User: The target is the transcriptional regulator MraZ from Berkelbacteria bacterium.

Target sequence: MFVGEYTHTIDPKGRLAVPYRMRAELADGAIVTRGMDGCLALYTKTEWAALASRVANLPLSDAKARRFARFFLAGAAEVEFDKQGRILIPAPLRSYAELGATIIVAGVYNRIELWSAARWAASTKDVKPEEDLEGLAI

Starting minibinder: GLLSELERLARRAQRMLEEAEEEDEEEEDEDGEDGRMRRFIRRLERQLRRALRRAMELMEDGGEASRQIAMIMLEMILLQLAFLRRLRRQQ

Here is the predicted structure of the unmutated complex.
């Protein structure tokens, strides 16, 4: 399980040093994909397989299910640690989350979330219900 | 059926968030590591409250796909709420 909030840097090529305490559970590789609120989500392979299976079994005759499955599955990328304990975040995902050089790494039990500092600050403020609905583009 | 199960899970998540809010009102902000962890927990609780609202809106959409997506979301919300409760007890 993953716990805590860390401020880290991502280099110009998109490499992120994963917090040392989180590396053991990701040693066999990890999957990074889009998160619901404009962040990225990083999963162990085991957690990814379970969640991806559920998403893939949605009733794909329904357009909403197809959009959700594309959002979640099609953008996913397998990443592995390099010799320096870094993973490469693909450019399309970095663009989706608007990741700058400084990012927030948040362990939220079954996954790691990667946030721009600006989006992290905004995501934790009290917001009006209308603003809460804008992120739900299914 | 699926809708009544979704409603039960949503009510459970609502109750857990209400209990967490009452506990947060009784706690004072502190400096240092303990205060940082409590602020992290409160941030996650606010995100989960927003996620719960989204899941409930999907439940009311009425379509089978929307309800199955809401089930996935509610299960993740409940897992994280249980995790946050455990973290709070360790404080």
């Amino acid at each position: 399980m993953f716990v805590g909030e860390y401020t880290h840097t991502i280099d110009p090529k998109g490499r992120l040093a994963v917090p040392y305490r989180m590396r053991a559970e990701l040693a066999d590789g990890a999957i990074v994909t889009r998160g619901m609120d404009g962040c990225l989500a990083l999963y162990t392979k085991t957690e990814w397989a379970a969640l991806a299976s559920r998403v893939a079994n949605l009733p794909l005759s329904d357009a909403k299910a197809r959009r959700f499955a594309r959002f979640f599955l099609a953008g996913a990328a397998e990443v592995e640690f390099d010799k320096q304990g870094r993973i490469l975040i693909p450019a399309p995902l970095r663009s989706y989350a608007e990741l700058g050089a400084t990012i927030i790494v948040a362990g939220v039990y079954n996954r790691i979330e990667l946030w721009s500092a600006a989006r992290w600050a905004a995501s934790t403020k009290d917001v009006k219900p209308e603003e809460d609905l804008e992120g739900l583009a299914i | 059926g699926l809708l009544s199960e979704l409603e039960r899970l949503a009510r459970r998540a609502q109750r857990m968030l209400e209990e967490a809010e009452e506990e947060d009102e009784e706690e004072e902000d502190e400096d240092g590591e303990d205060g940082r962890m409590r602020r992290f927990i409160r941030r996650l609780e606010r995100q989960l409250r927003r996620a719960l609202r989204r899941a409930m809106e999907l439940m009311e959409d009425g379509g089978e796909a929307s309800r199955q997506i809401a089930m996935i979301m509610l299960e993740m919300i409940l897992l994280q709420l249980a995790f946050l409760r455990r973290l709070r007890r360790q404080q």

Model: All structures and binding effects discussed here are computed predictions, not measurements.

User: The first variant swaps binder arginine 43 to leucine, aspartate 61 to arginine and glutamine 68 to isoleucine. Arg43 rests on target Trp120 and Thr124, Asp61 forms a salt bridge with target Lys64, and Gln68 touches target Pro59. Does binding drop?

Model: Yes, predicted binding drops sharply, and no reliable bound arrangement emerges. Arg61 would put a positive charge beside target Lys64, which may contribute, but the swaps cannot be judged separately. The starting design remains the incumbent.

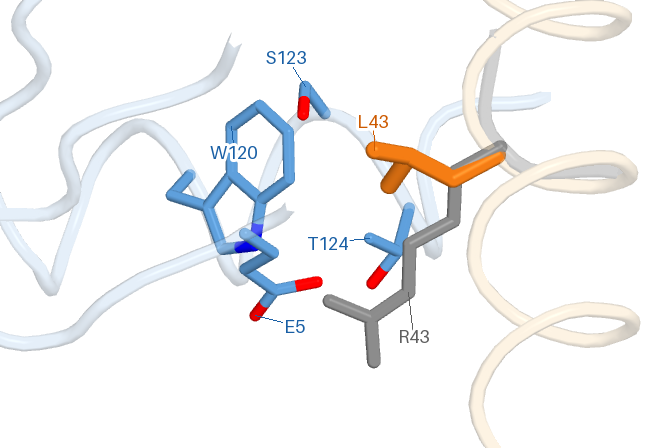
Arginine 43 to leucine, with the old side chain gray, the new one orange, and target Glu5, Trp120, Ser123 and Thr124 blue. These views use one predicted model apiece and draw its polar contacts as dashes; the description keeps to bonds found in a majority of the models.

User: Predict how affinity shifts with only binder arginine 43 to asparagine, at that same contact with target Trp120 and Thr124.

Model: Predicted affinity is about unchanged, so the incumbent stays. Asn43 keeps target Thr124 but no longer reaches Trp120, suggesting that arginine's length and charge are dispensable here.

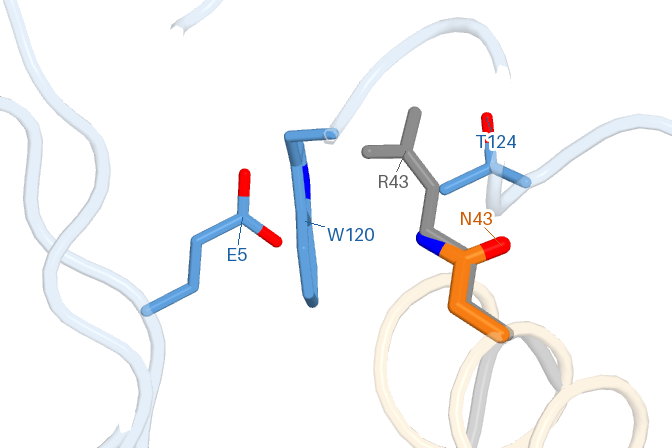
Arginine 43 to asparagine, beside target Glu5, Trp120 and Thr124.

User: Binder Phe83, on helix 3, sits against target Val3, Val108 and Tyr109. How does phenylalanine 83 to aspartate compare with the incumbent?

Model: It is predicted to bind far more weakly and is discarded. The binder has no convincing placement, probably because a small, charged carboxylate cannot cover this hydrophobic patch and is costly to remove from water.

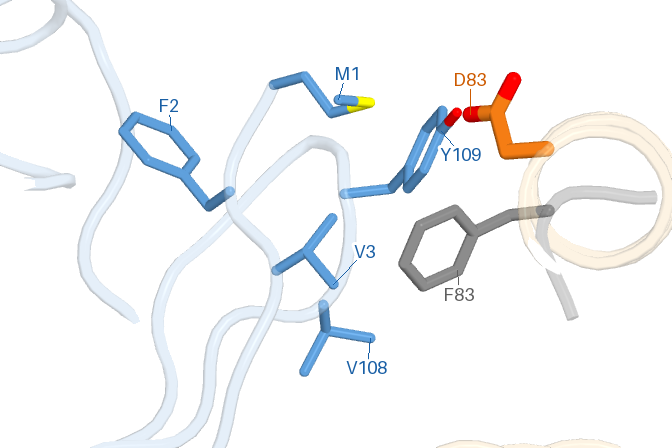
Phenylalanine 83 to aspartate, with target Met1, Phe2, Val3, Val108 and Tyr109.

User: Judge binder arginine 43 to tyrosine, again where arginine meets target Trp120 and Thr124. Does binding drop?

Model: Yes, computed binding falls steeply, leaving no trustworthy complex, and Arg43 stays. Since asparagine is tolerated, lost charge is an unlikely cause. A broad, rigid ring may fit poorly where a flexible or small polar side chain can settle.

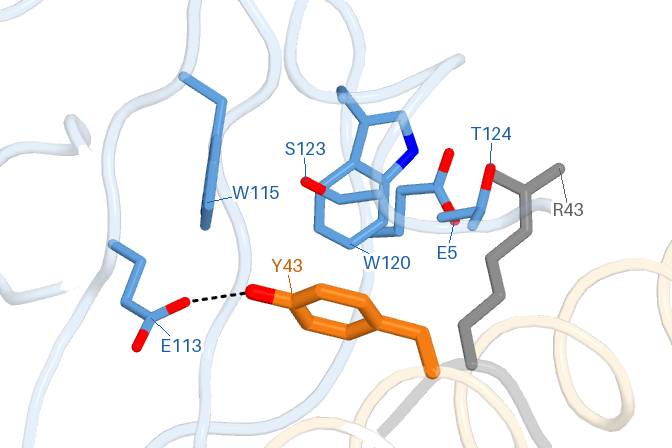
Arginine 43 to tyrosine, with target Glu5, Glu113, Trp115, Trp120, Ser123 and Thr124.

User: Take binder phenylalanine 40 to serine, arginine 50 to lysine and arginine 54 to phenylalanine. Phe40 touches target Gly4, Glu5 and Trp120. Both arginines form salt bridges with target Asp37, and Arg50 also engages target Asp132 and the Ser123 backbone. Which way does affinity move?

Model: Far downward in the prediction, so none is kept. No dependable structure shows the new contacts. Losing both aromatic packing and charge pairing is a plausible cause, though no single swap can be blamed.

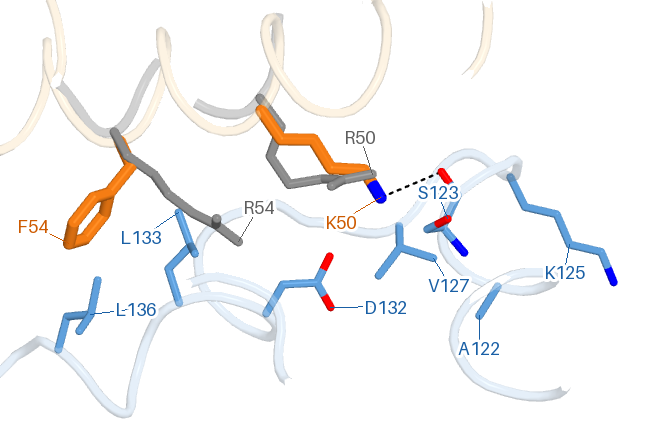
Arginine 50 to lysine and arginine 54 to phenylalanine, with target residues including Ser123, Asp132 and Leu136.

User: Binder Leu44 leans on target Val108. Describe how leucine 44 to phenylalanine binds relative to the incumbent.

Model: Its modelled binding is weaker, so leucine stays. Phe44 still meets target Val108, and binder Gln47 gains contact with target Trp120. These contacts do not explain the loss, though the larger ring may fit awkwardly.

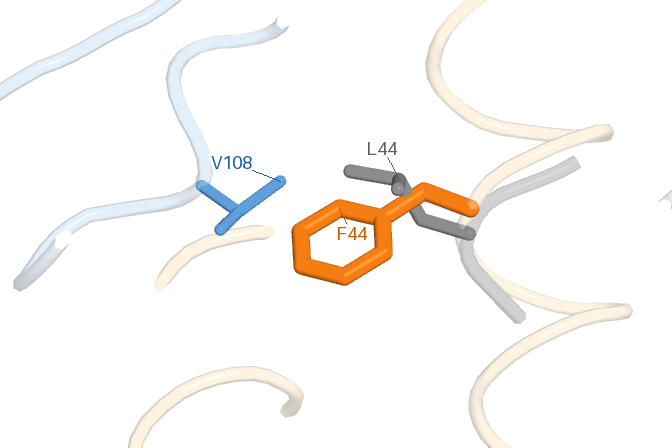
Leucine 44 to phenylalanine, beside target Val108.

User: Binder Glu64 only grazes target Pro59. Does glutamate 64 to glutamine lower binding?

Model: No, predicted binding holds steady, and the incumbent stands. Gln64 makes no lasting target contact, so the charge at this peripheral position probably matters little.

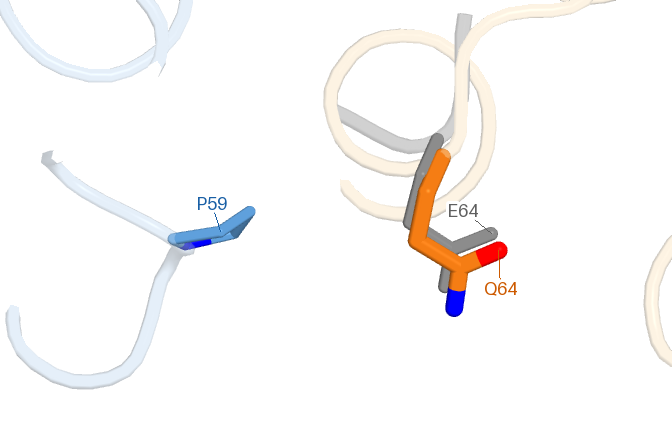
Glutamate 64 to glutamine, with target Pro59.

User: Binder Arg46, on helix 2, lies against target Thr124 and hydrogen-bonds to its backbone. Predict the direction of the affinity shift for arginine 46 to isoleucine.

Model: Upward; affinity is expected to rise, and this variant becomes the incumbent. Ile46 gives up the hydrogen bond but still touches target Thr124. A compact hydrophobic side chain may cover that threonine at less cost than immobilizing a long, charged arginine.

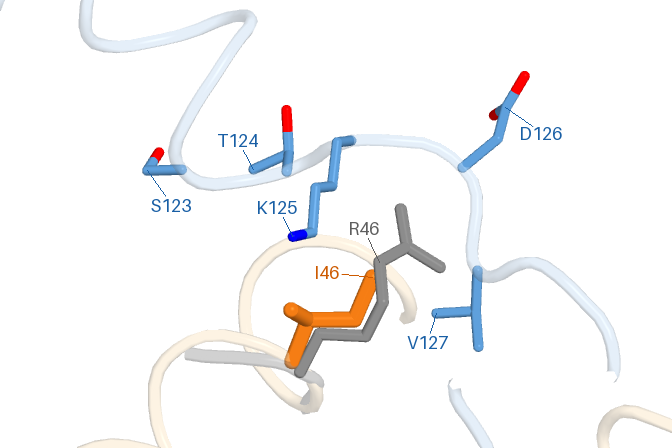
Arginine 46 to isoleucine, along target Ser123 through Val127.

User: Now combine binder leucine 58 to glutamate, isoleucine 72 to tryptophan and glutamine 80 to asparagine. Leu58 brushes target Lys64, Ile72 rests on target Arg54, and Gln80 hydrogen-bonds to target Arg111 and the Val108 backbone. How does this variant compare?

Model: It is predicted to bind more weakly and is set aside. Glu58 gains a salt bridge with target Lys64, and Trp72 spreads across target Met36, Arg54, Val55, Phe68 and Phe72. However, Asn80 keeps only the bond to target Arg111, and binder Ala65 loses target Pro59. The missing backbone bond or tryptophan's bulk could outweigh the gains, but neither is isolated.

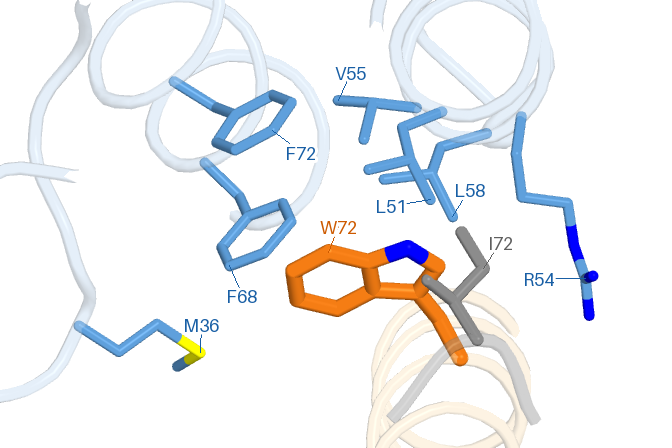
Isoleucine 72 to tryptophan, with target residues including Met36, Arg54, Val55, Phe68 and Phe72.

User: Binder Arg49 has no persistent contact with the target. Judge arginine 49 to glutamate: does binding drop?

Model: No, computed binding is about the same, and the swap is not carried forward. Glu49 also finds no stable partner, which probably explains why reversing the charge is tolerated.

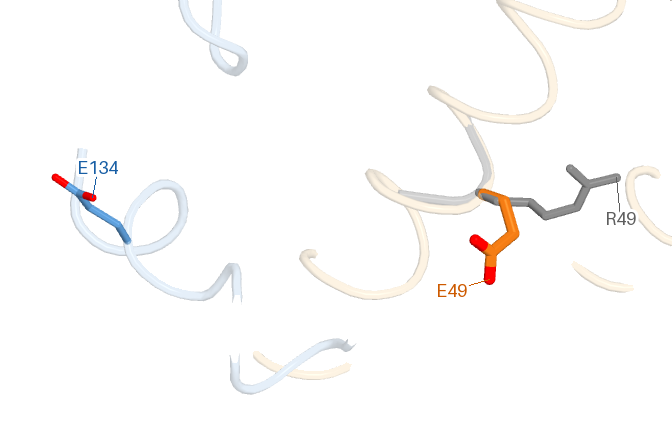
Arginine 49 to glutamate, with target Glu134.

User: Binder Gln47 touches target Ser123 and hydrogen-bonds to it. Which way does glutamine 47 to glutamate shift affinity?

Model: Downward; predicted affinity drops greatly, and the incumbent stays. Glu47 lies against target Trp115 and Ser123 without the hydrogen bond, while binder Gln80 adds packing against target Val108. The likely penalty is an unpaired negative charge partly buried beside an aromatic ring.

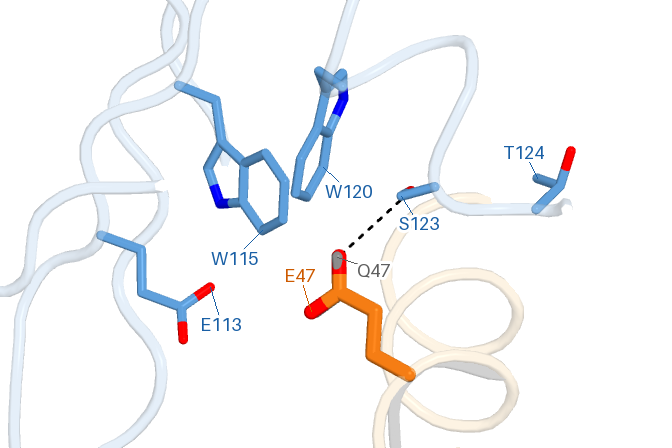
Glutamine 47 to glutamate, with target Glu113, Trp115, Trp120, Ser123 and Thr124.

User: Binder Glu75 forms a salt bridge with target Arg54. Describe binding after glutamate 75 to glutamine.

Model: It is modelled to bind much as the incumbent does, so glutamate remains. Gln75 hydrogen-bonds to target Arg54, and binder Ile72 picks up target Val55. A neutral polar partner appears sufficient for this arginine.

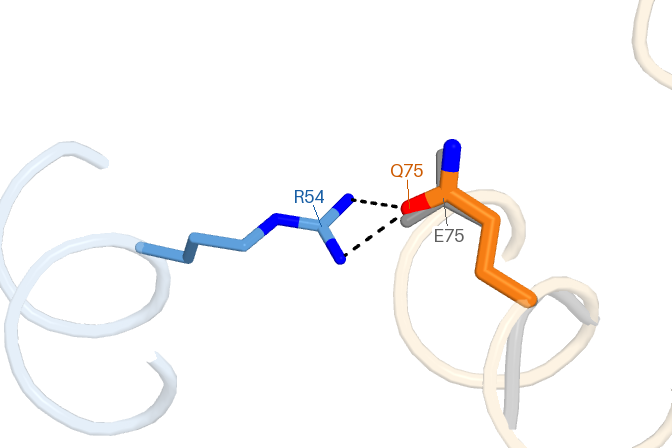
Glutamate 75 to glutamine, beside target Arg54.

User: Return to binder Gln47 and its hydrogen bond with target Ser123. Does glutamine 47 to isoleucine make binding drop?

Model: No, predicted binding climbs, and Ile47 joins Ile46 in the new incumbent. It nestles against target Trp115 and Ser123. Elsewhere, binder Arg54 gains contact with target Leu133 and a hydrogen bond to the Met36 backbone, and binder Glu57 reaches target Pro129. Glutamate at position 47 touches the same residues as isoleucine with the opposite result, suggesting that this site rewards a nonpolar surface.

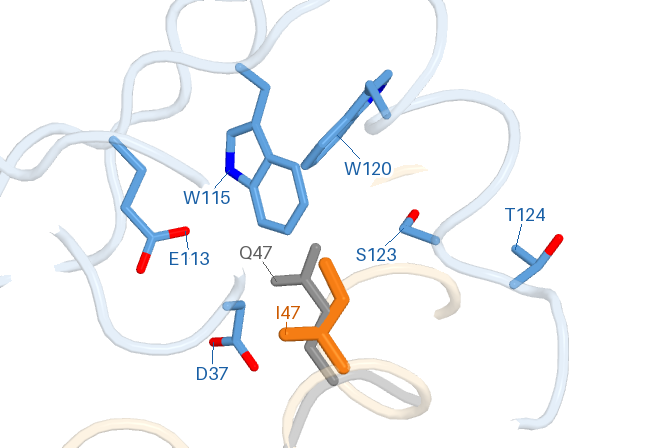
Glutamine 47 to isoleucine, with target residues including Trp115, Trp120 and Ser123.

User: Combine binder arginine 43 to asparagine, alanine 51 to arginine and glutamate 75 to aspartate. Arg43 now touches target Trp120 and Thr124 and hydrogen-bonds to Ser123 and the Trp120 backbone. Ala51 has no regular partner, and Glu75 pairs with target Arg54. Predict the affinity shift.

Model: Upward; computed affinity rises, and all three swaps enter the incumbent. Asn43 hydrogen-bonds to target Glu5 while touching Trp120 and Thr124. Arg51 forms salt bridges with target Asp37 and Glu113, although it also approaches the like-charged target Arg111. Asp75 preserves the bridge to target Arg54. Nearby contacts shift too: binder Ile46 gains target Lys125, while binder Phe40 loses target Ala106 and Trp120.

Reaching the acidic pair with Arg51 is an appealing explanation, especially as Asn43 alone is neutral in the starting design, but the credit belongs to the combination.

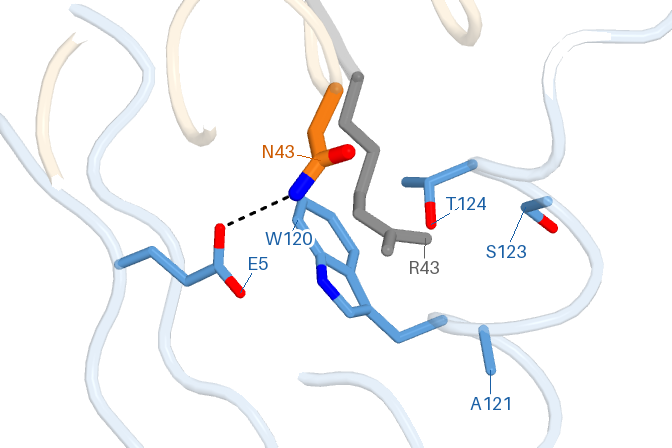
Arginine 43 to asparagine, with target Glu5, Trp120, Ala121, Ser123 and Thr124.

User: Binder Ile72 lies against target Arg54. How does isoleucine 72 to aspartate compare with the incumbent?

Model: It is predicted to bind far more weakly, with no credible docked structure, so isoleucine stays. Although aspartate might seem a natural partner for arginine, that target helix also presents Leu51 and Val55. The position probably needs nonpolar packing that a short carboxylate cannot supply.

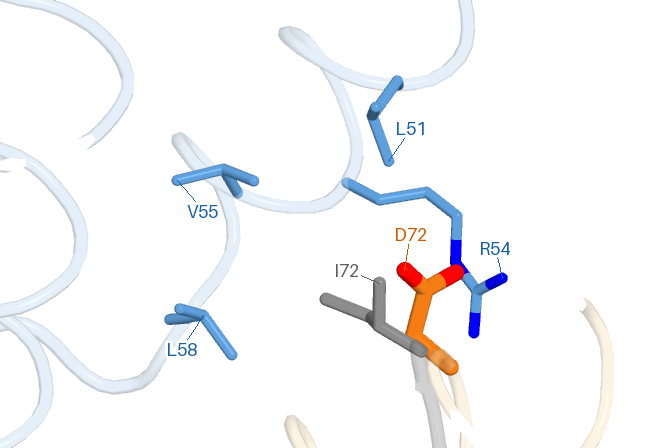
Isoleucine 72 to aspartate, overlaid on the earlier design's pose, with target Leu51, Arg54, Val55 and Leu58.

User: Judge binder arginine 39 to isoleucine, phenylalanine 40 to tyrosine and leucine 48 to glutamate together. Phe40 covers target Gly4 and Glu5, while the others make no consistent contact. Does binding drop?

Model: No, modelled binding holds level, and the incumbent is retained. Tyr40 adds contact with target Val3 and hydrogen bonds to the Gly4 and Gly107 backbones. Ile39 stays unengaged, and Glu48 skims target Arg111. Meanwhile, binder Ile46, Met76 and Leu87 lose target Lys125, Arg111 and Val3, respectively, so gains and losses may cancel.

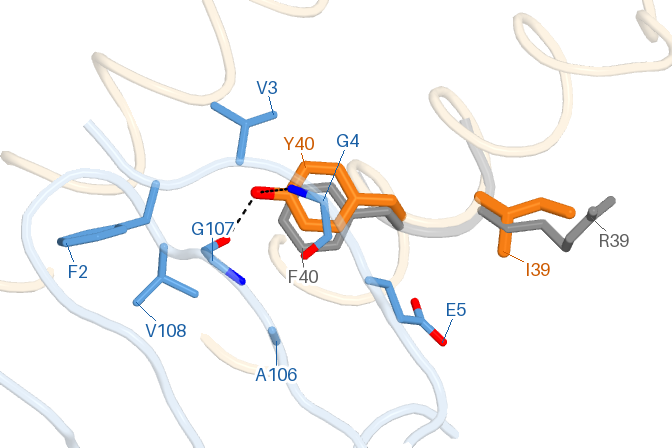
Phenylalanine 40 to tyrosine and arginine 39 to isoleucine, with target residues including Val3, Gly4, Glu5 and Gly107.

User: Binder Ala65 sits against the target's Asp62 and Ala65. Which way does alanine 65 to asparagine move affinity?

Model: Downward; affinity is expected to fall, so alanine stays. Asn65 adds contact with target Pro59 and a hydrogen bond to Asp62, but binder Arg50 loses its bonds to the backbones of target Ala122 and Lys125. The larger side chain may nudge the binder enough to disturb that distant contact.

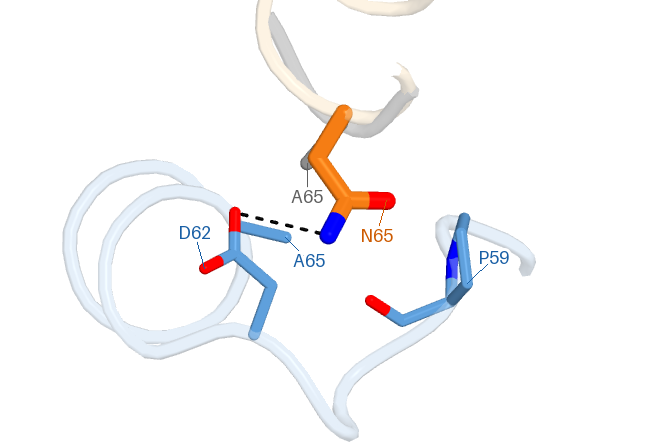
Alanine 65 to asparagine, with target Pro59, Asp62 and Ala65.

User: Which design is best overall, and what does this target want from a binder?

Model: The best is the incumbent carrying Asn43, Ile46, Ile47, Arg51 and Asp75. Its predicted binding is far better than the starting design's, and its interface is modelled with confidence.

Final sequence: GLLSELERLARRAQRMLEEAEEEDEEEEDEDGEDGRMRRFIRNLEIILRRRLRRAMELMEDGGEASRQIAMIMLDMILLQLAFLRRLRRQQ

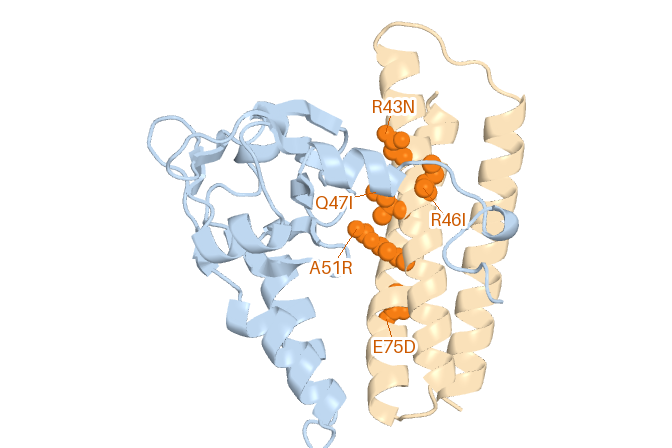
The whole final complex, with the target pale blue, the binder pale orange and side chains that differ from the start as orange spheres.

On binder helix 2, the predictions favor compact hydrophobic residues: Ile46 along target Thr124 through Asp126, Ile47 against target Trp115 and Trp120, and Leu44 on target Val108. Around them, the favored design has an aromatic ring at 40 over target Gly4 and Glu5, and a small polar residue at 43. Binder Arg50 bonds to the target backbone around Ser123, and binder Arg51 and Arg54 meet the acidic patch at target Asp37, though these arginines are only varied alongside other swaps.

On helix 3, they favor nonpolar packing, with Phe83 on target Val3, Val108 and Tyr109, and Ile72 against target Arg54. Binder position 65 seems best kept small, while 75 accepts an acid or an amide facing target Arg54. Binder positions 49 and 64 tolerate the charge changes tried.

The predictions argue against acidic side chains at binder positions 47, 72 and 83, and against aromatic rings at 43 and 44. Added contacts alone do not ensure tighter predicted binding, since a local gain can come with losses elsewhere on the interface.